Biochemist: The target is the anti-sigma B factor antagonist from Mucilaginibacter: MINIYKEDDANLLLNLDIQDANMGHADEFKAELTRLFDTHQRKKLILNFAHVQYIDSSFLGALVSVLKYVISFKSDIVLVGLRKDIHNLFALIRLDKVFKIYENFNEALA
The starting antibody Fv is: VH: QVQLQESGPGLVKPSQTLSLTCSFSGFSLTTYSNAVGWIRQPSGKGLEWLAHINYEDRKYYNPSLKSRLTISKDTSKNQVSLKITSVTAADTAVYFCAHSDNLIWVLDYWGQGTLVTVSS VL: DIQMTQSTSSLSASVGDRVTITCRASQSVKIALNWYQQKPGKAVKLLIYYTDSLQSGVPSRFSGSGSGTDYTLTISSLQQEDFATYFCQQSLRLPFTFGQGTKLEIK

A model of the two together, with the target as the first chain:
Amino acid sequence: MINIYKEDDANLLLNLDIQDANMGHADEFKAELTRLFDTHQRKKLILNFAHVQYIDSSFLGALVSVLKYVISFKSDIVLVGLRKDIHNLFALIRLDKVFKIYENFNEALA
Amino acid sequence: QVQLQESGPGLVKPSQTLSLTCSFSGFSLTTYSNAVGWIRQPSGKGLEWLAHINYEDRKYYNPSLKSRLTISKDTSKNQVSLKITSVTAADTAVYFCAHSDNLIWVLDYWGQGTLVTVSS
Amino acid sequence: DIQMTQSTSSLSASVGDRVTITCRASQSVKIALNWYQQKPGKAVKLLIYYTDSLQSGVPSRFSGSGSGTDYTLTISSLQQEDFATYFCQQSLRLPFTFGQGTKLEIK
Repeated sequence: MINIYKEDDANLLLNLDIQDANMGHADEFKAELTRLFDTHQRKKLILNFAHVQYIDSSFLGALVSVLKYVISFKSDIVLVGLRKDIHNLFALIRLDKVFKIYENFNEALA
Repeated sequence: QVQLQESGPGLVKPSQTLSLTCSFSGFSLTTYSNAVGWIRQPSGKGLEWLAHINYEDRKYYNPSLKSRLTISKDTSKNQVSLKITSVTAADTAVYFCAHSDNLIWVLDYWGQGTLVTVSS
Repeated sequence: DIQMTQSTSSLSASVGDRVTITCRASQSVKIALNWYQQKPGKAVKLLIYYTDSLQSGVPSRFSGSGSGTDYTLTISSLQQEDFATYFCQQSLRLPFTFGQGTKLEIK
């Protein structure tokens, strides 16, 4: 469900290729994102949410769990391409204060 | 198939406003990640990015020209417009519009360009 | 603004040659470096984006490489249709900026 788009010396750019980021995907997402982090020199993750149309609390919990893990290695998860309604949900539950969010990969890289 | 075509006045007098239209097909400026940009090329010179407008009506301008530029879209007509006020001979150029993927900021499809000459 | 420099303005080559065109940025542009081809009377064509990604429909003889401030476009075996002007462009920060161009001419 997670595909590598690009990689440089400091960043791993990833596409999240699901529309419904729900409980049914949460455990696999957490495992796959953690594996990609651990096998790619623990680089900063830039995760593209452009295809995500729906997200629930289980998936959000998985995402936050991986963030806590990567922060322990002094790395980060940065989000790009959030649809307006998904971004509004993040703001409502204050996850926009927890994650760095940009419109595109270029701003996340800069 | 993505296609873009510029149209403009050909000749504009100094101090007037230059108006350009980009007509496009094969995508919509209401659809996620689509954007249209304007780039110009003075004769025998390099390319200069002018402005972008994206699917959310977010607008980006080259700071060196920002006070003179206005970009807008008409999504029902699949058109983007660029206006440049107070033109001088330095604004003589071929003007291109191009499709951009807003997610990666690439200019992946370009029009053929339209020549605009600023002359008395 | 990030200045993009193509130190060679013109390059002569023969069909079949391996050609390398260079581009330098005034500061790091990371992966956000793109290459375009321009022929007289034709639309500008994207060749390479994000340093080394080949645009759909572009022949595999074109490749890109580089990092930080130094980037190259390589044509592994020059063809007749490849005689054109080539521009690099950074898309890391606004304003987007282009190199001055390298004109590739037939020898």

Structural biologist: The structures and binding effects are all a model's predictions, presumably reasonable but not measured.

Biochemist: Numbering sequentially along each chain, how is light K30->W expected to bind relative to the start?

Structural biologist: Likely far worse. The lysine hydrogen-bonds to the backbone of target L109. With tryptophan, the model cannot place the antibody reliably, so I can only infer that a bulky ring is a poor substitute for that flexible donor.

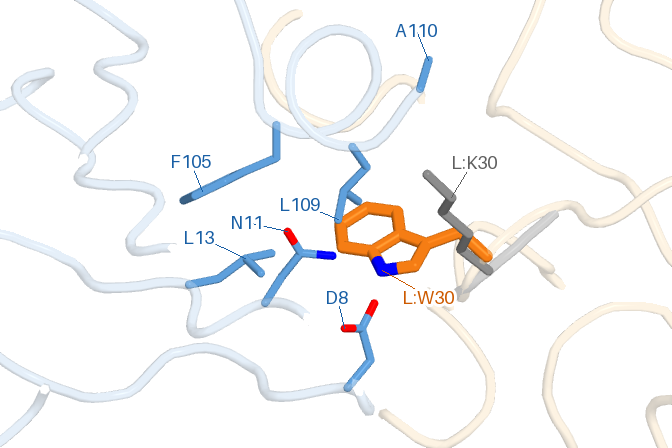
Light K30->W overlaid on the earlier pose, with the old side chain gray, the new one orange and target residues, including L109 and A110, blue. In every panel, a dashed line is a polar contact in that particular model; only those that persist from model to model count as bonds in the text.

Biochemist: True or false: light Y50->Q would boost affinity.

Structural biologist: False; predicted affinity goes down. The tyrosine rests against target Y5, K6, F105 and N106. Glutamine keeps a hydrogen bond to N106 and adds a backbone one to K6, but loses the packing, which probably explains the drop. The start remains our working design.

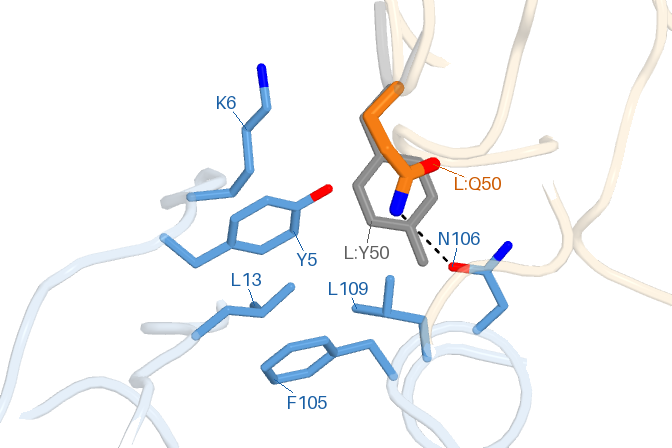
Light Y50->Q among target Y5, K6, F105 and N106.

Biochemist: What verdict would you give heavy E56->R with heavy W105->S?

Structural biologist: Favorable; modelled binding goes up, and both are kept. Heavy E56 sits near the like charge of target E103, whereas arginine forms a salt bridge with it and hydrogen-bonds to the target backbone at G81 and L82. Heavy 105 trades packing against target N104, N106 and E107 for a hydrogen bond to N106. Relieving repulsion plausibly helps, but neither mutation is tested alone.

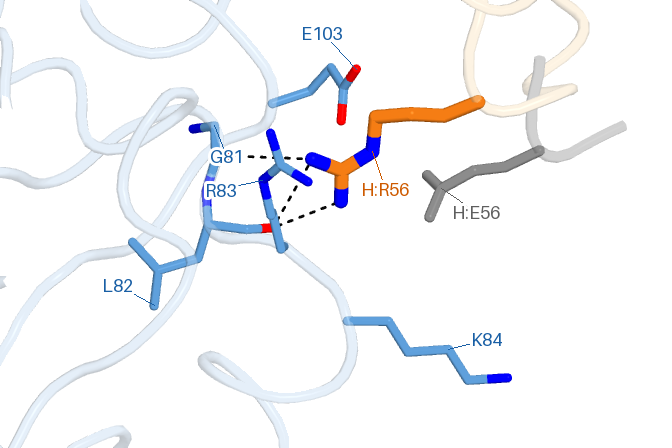
Heavy E56->R beside target G81, L82 and E103.

Biochemist: Is binding impaired by heavy R56->Y?

Structural biologist: No, it's predicted to be preserved. Tyrosine gives up the arginine's bonds, instead lying against target K84 and hydrogen-bonding to its backbone. That suggests avoiding a negative charge here matters more than making the salt bridge. The working design keeps arginine.

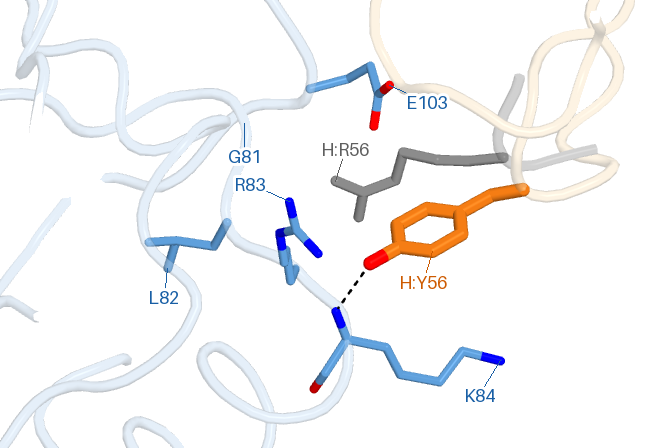
Heavy R56->Y near target K84 and E103.

Biochemist: Is heavy Y55->I an improvement or a regression?

Structural biologist: A predicted improvement, and it carries forward. Neither side chain touches the target steadily, so the effect may be indirect. Heavy R58 gains a salt bridge to target E107, while heavy Y32 leaves target N48 and H51 to lean on G81 and hydrogen-bond to the E103 backbone.

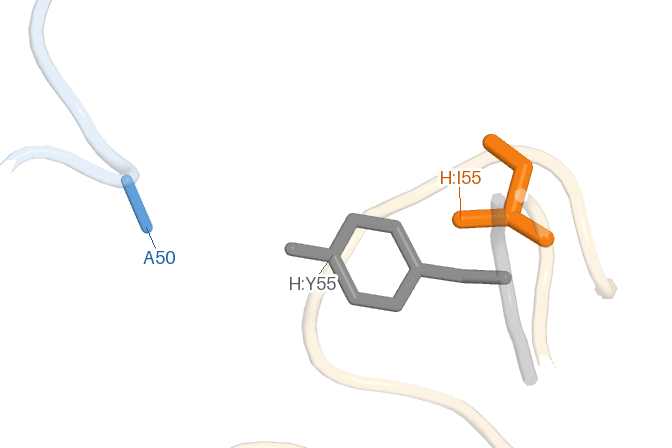
Heavy Y55->I with target A50.

Biochemist: Does heavy I104->H with light Y49->G do anything to binding at all?

Structural biologist: Yes, it greatly weakens computed binding. Histidine retains the isoleucine's packing against target Y5 and F105 and adds a backbone hydrogen bond to N106. Glycine removes a framework ring that only grazes target Y5, and heavy N102 loses its hydrogen bond to target E103. These changes hardly explain so large a fall; perhaps the ring supports neighboring loops.

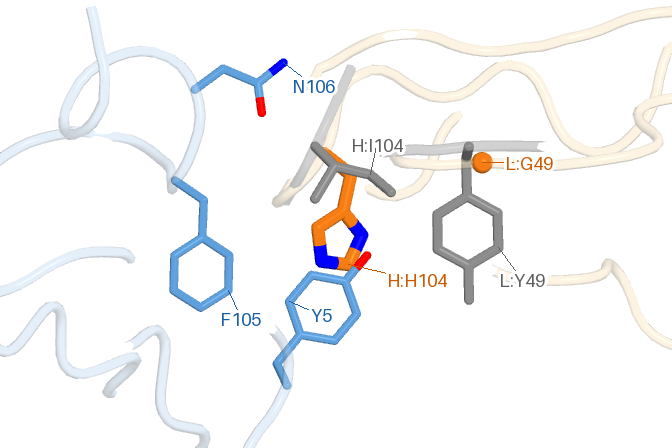
Heavy I104->H and light Y49->G around target Y5, F105 and N106.

Biochemist: What do you expect from heavy R58->H plus heavy N102->Y, relative to the working design?

Structural biologist: Likely much weaker binding. Histidine replaces salt bridges to target E103 and E107 with a hydrogen bond to E103. Tyrosine lies against E103 where asparagine hydrogen-bonds to it, and heavy R56 loses its salt bridge too. The target's carboxylate seems less well served, despite a new bond from heavy Y60, though I can't divide the blame.

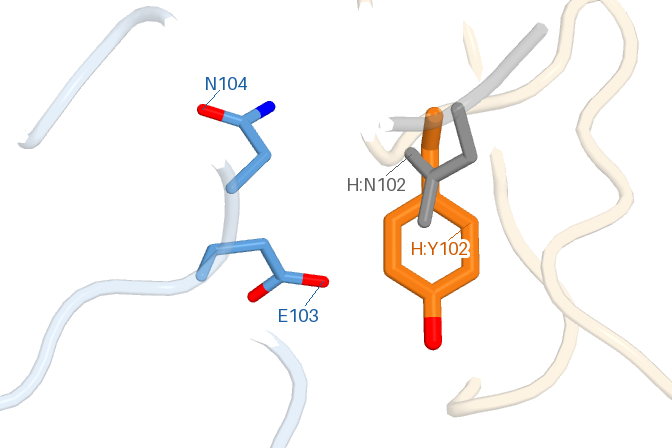
Heavy N102->Y beside target E103 and N104.

Biochemist: True or false: heavy S100->R would raise affinity.

Structural biologist: True, predicted affinity rises, and the mutation joins the working design. Serine has no steady target contact and arginine only brushes target N104, so direct contact explains little. The benefit may lie at target N106, which gains packing from light Y50 and a hydrogen bond from light S91, although some packing against target F105 and L109 is lost.

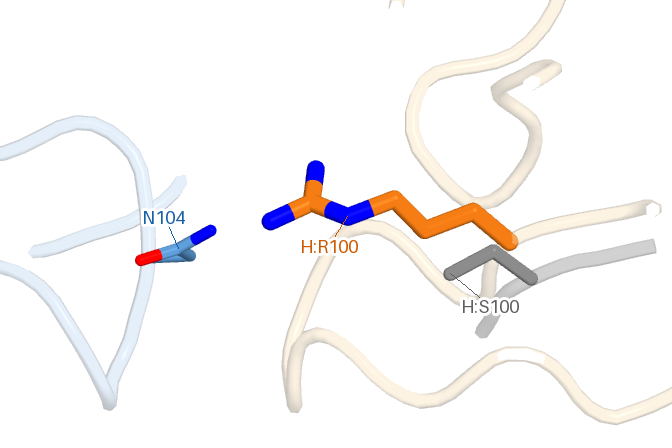
Heavy S100->R near target N104.

Biochemist: What's your verdict on heavy N102->D with light Y50->F?

Structural biologist: Unfavorable; modelled binding drops sharply. Aspartate puts a negative charge beside target E103 in place of a hydrogen bond. Phenylalanine keeps the tyrosine's packing but, lacking the hydroxyl, makes no hydrogen bond to target N106. Heavy Y32 also loses its hold on target A50, G81 and E103. Either mutation could be responsible.

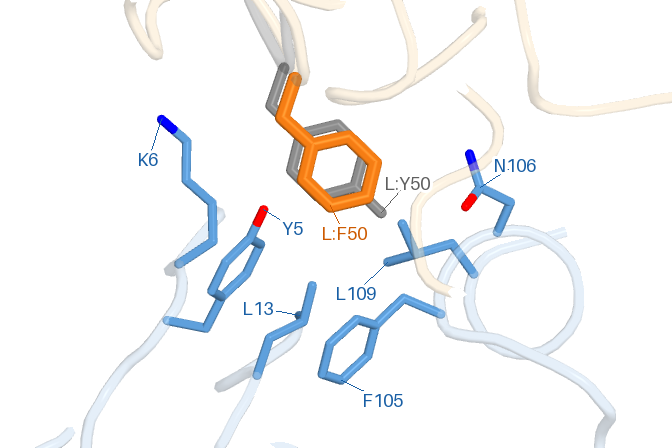
Light Y50->F among target Y5, K6 and N106.

Biochemist: Does light Y50->W impair binding?

Structural biologist: Yes, severely, in the prediction. The larger ring keeps the old packing and also reaches target L13, F105 and L109. However, the hydrogen bond to target N106 disappears, and light I31 comes off target L109. Extra surface apparently cannot make up for those losses.

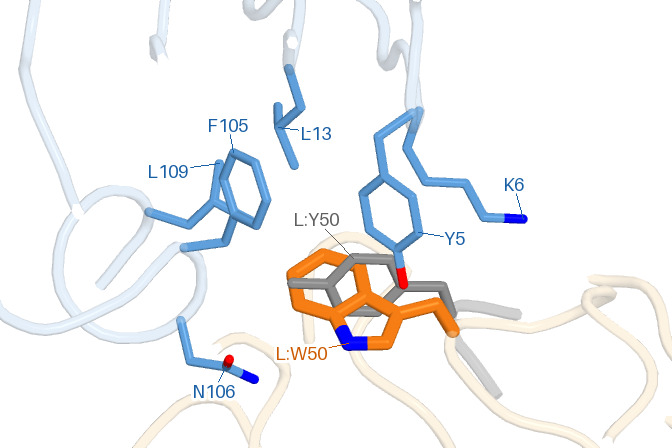
Light Y50->W with target L13, F105, N106 and L109.

Biochemist: And is light Y50->H a step forward or back from the working design?

Structural biologist: A predicted step back. Histidine hydrogen-bonds to target Y5 and N106, but of the tyrosine's packing partners it retains only Y5. Heavy I104 also loses its contacts with target Y5 and N106. As with glutamine, keeping the N106 bond may soften the cost of reduced packing.

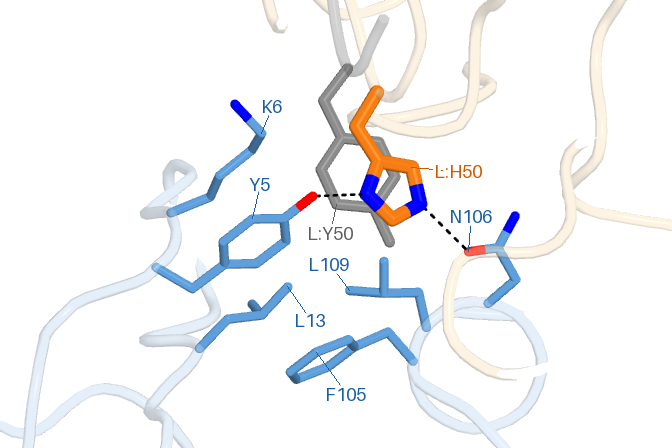
Light Y50->H beside target Y5, K6 and N106.

Biochemist: Does heavy L103->H make any difference?

Structural biologist: Yes, expected binding is far weaker. The backbone-to-backbone hydrogen bond with target F105 survives, but the leucine's packing against target N48 and F105 goes. A flat, polar ring seems ill suited to the space that a branched, hydrophobic side chain fills.

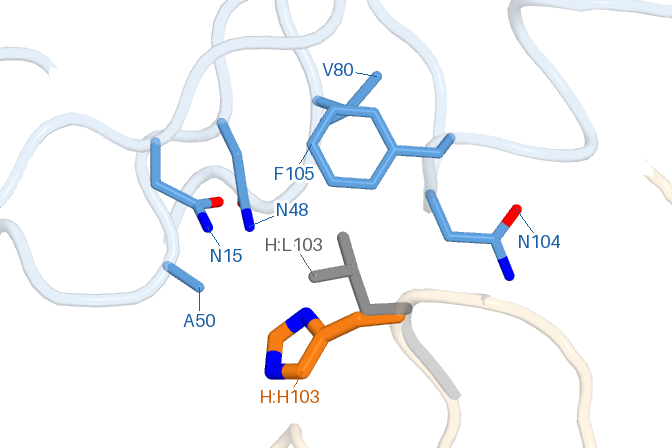
Heavy L103->H near target N48 and F105.

Biochemist: How should heavy N54->H compare with the working design?

Structural biologist: Its binding is predicted to be weaker. Both residues hydrogen-bond to target E103, so the cost may come from the ring disturbing its neighbors. Heavy R56 loses its bond to the target L82 backbone and settles against K84, heavy Y60 loses its bond to target E107, and light I31 leaves target K6.

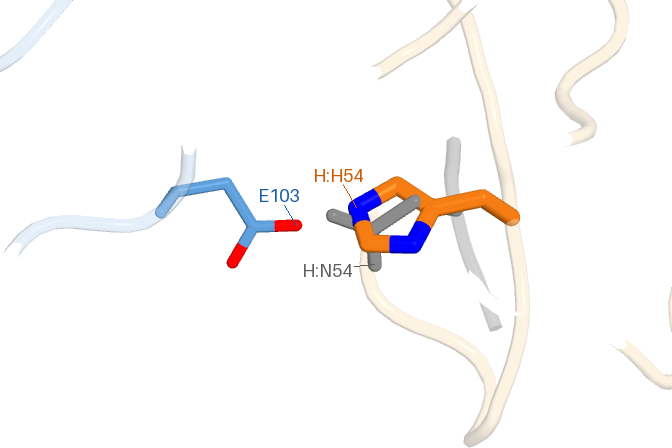
Heavy N54->H beside target E103.

Biochemist: True or false: light S91->R would strengthen binding.

Structural biologist: False; computed binding falls steeply. The serine hydrogen-bonds to target N106 through both backbone and side chain. The arginine variant yields no trustworthy arrangement of the complex, so crowding by the long side chain is only a guess.

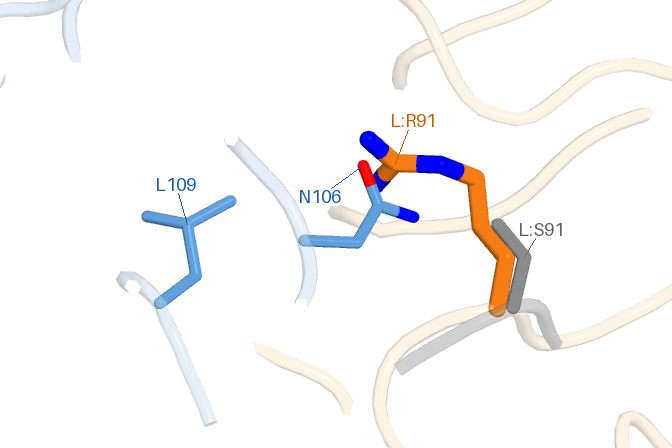
Light S91->R overlaid on the earlier pose, with target N106 and L109.

Biochemist: How would you judge heavy R58->F?

Structural biologist: Neutral; predicted binding is about flat, and arginine stays. Phenylalanine lies against target E103 instead of forming a salt bridge, and heavy Y60 loses its hydrogen bond to target E107. As at heavy 56, aromatic packing seems able to stand in for a charge pair.

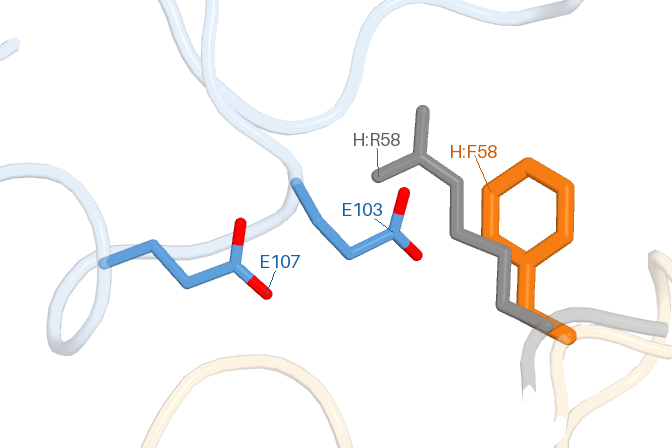
Heavy R58->F near target E103 and E107.

Biochemist: Is binding impaired by light Y50->K?

Structural biologist: Yes, heavily, according to the model, which finds no dependable binding position. Lysine lacks the ring that rests against target Y5, K6 and N106, and would bring a positive charge near K6. Either might hurt, but there are no reliable new contacts to confirm it.

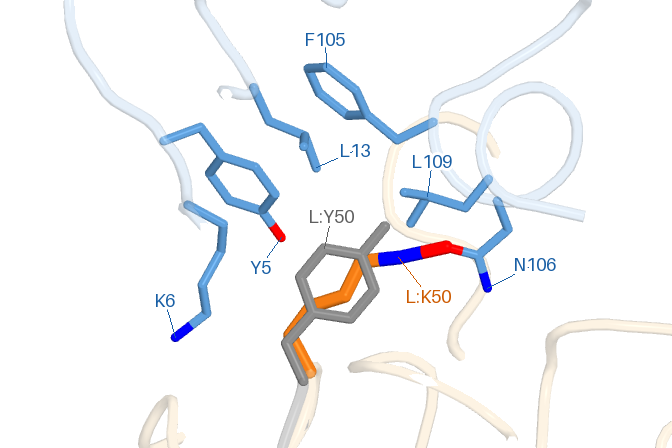
Light Y50->K with target Y5, K6 and N106.

Biochemist: Is light I31->V with light S53->L an improvement or a regression?

Structural biologist: A predicted regression. The shorter valine still touches target K6 but exchanges L109 for D8. Leucine cannot make the serine's hydrogen bond to target K6 and only skims Y5 and K6. Heavy S105 also loses its bond to target N104. Both mutations may contribute, but this round doesn't separate them.

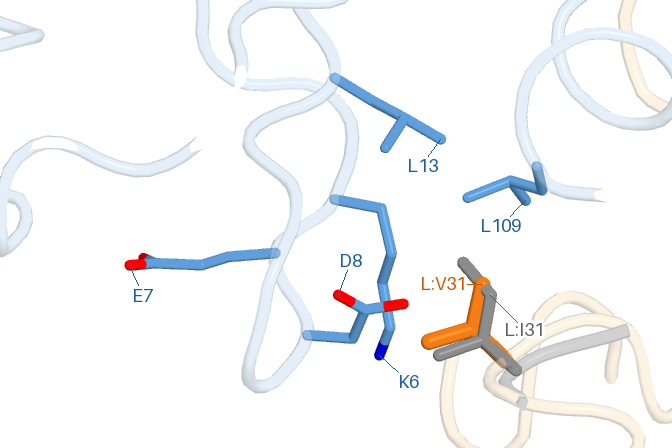
Light I31->V among target K6, D8 and L109.

Biochemist: Which design comes out best overall?

Structural biologist: The one carrying heavy Y55->I, E56->R, S100->R and W105->S, with the light chain unchanged. It is predicted to bind far better than the start, and its interface is modelled with confidence: VH: QVQLQESGPGLVKPSQTLSLTCSFSGFSLTTYSNAVGWIRQPSGKGLEWLAHINIRDRKYYNPSLKSRLTISKDTSKNQVSLKITSVTAADTAVYFCAHRDNLISVLDYWGQGTLVTVSS VL: DIQMTQSTSSLSASVGDRVTITCRASQSVKIALNWYQQKPGKAVKLLIYYTDSLQSGVPSRFSGSGSGTDYTLTISSLQQEDFATYFCQQSLRLPFTFGQGTKLEIK

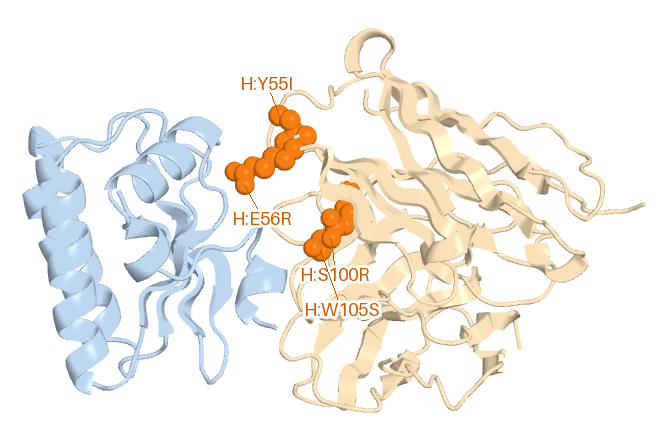
The whole final complex, with the target pale blue, the antibody pale orange and side chains that differ from the start as orange spheres.

Biochemist: So what does this target want from a binder?

Structural biologist: Around target E103, the predictions favor hydrogen-bond donors and no negative charge: compact asparagines at heavy 54 and 102, and arginines at heavy 56 and 58. Tyrosine at heavy 56 or phenylalanine at heavy 58 does about as well, each taken singly. They also favor heavy I55 and R100, probably indirectly, and heavy S105, though its benefit is never isolated.

Along target F105 and N106, they favor hydrophobic heavy L103 and I104, whose backbones hydrogen-bond to the target, and a small, polar light S91. Light 50 does best as tyrosine, which combines packing against target Y5 and K6 with a hydrogen bond to N106. Light K30 and I31 hold target L109, while acidic light D52 and polar light S53 engage target K6.

The predictions argue against replacing light Y50, putting a polar ring at heavy 103, or adding bulk at light 30, light 91 or heavy 54. At light 50, even a side chain that touches more of the target is expected to bind much less well than the tyrosine.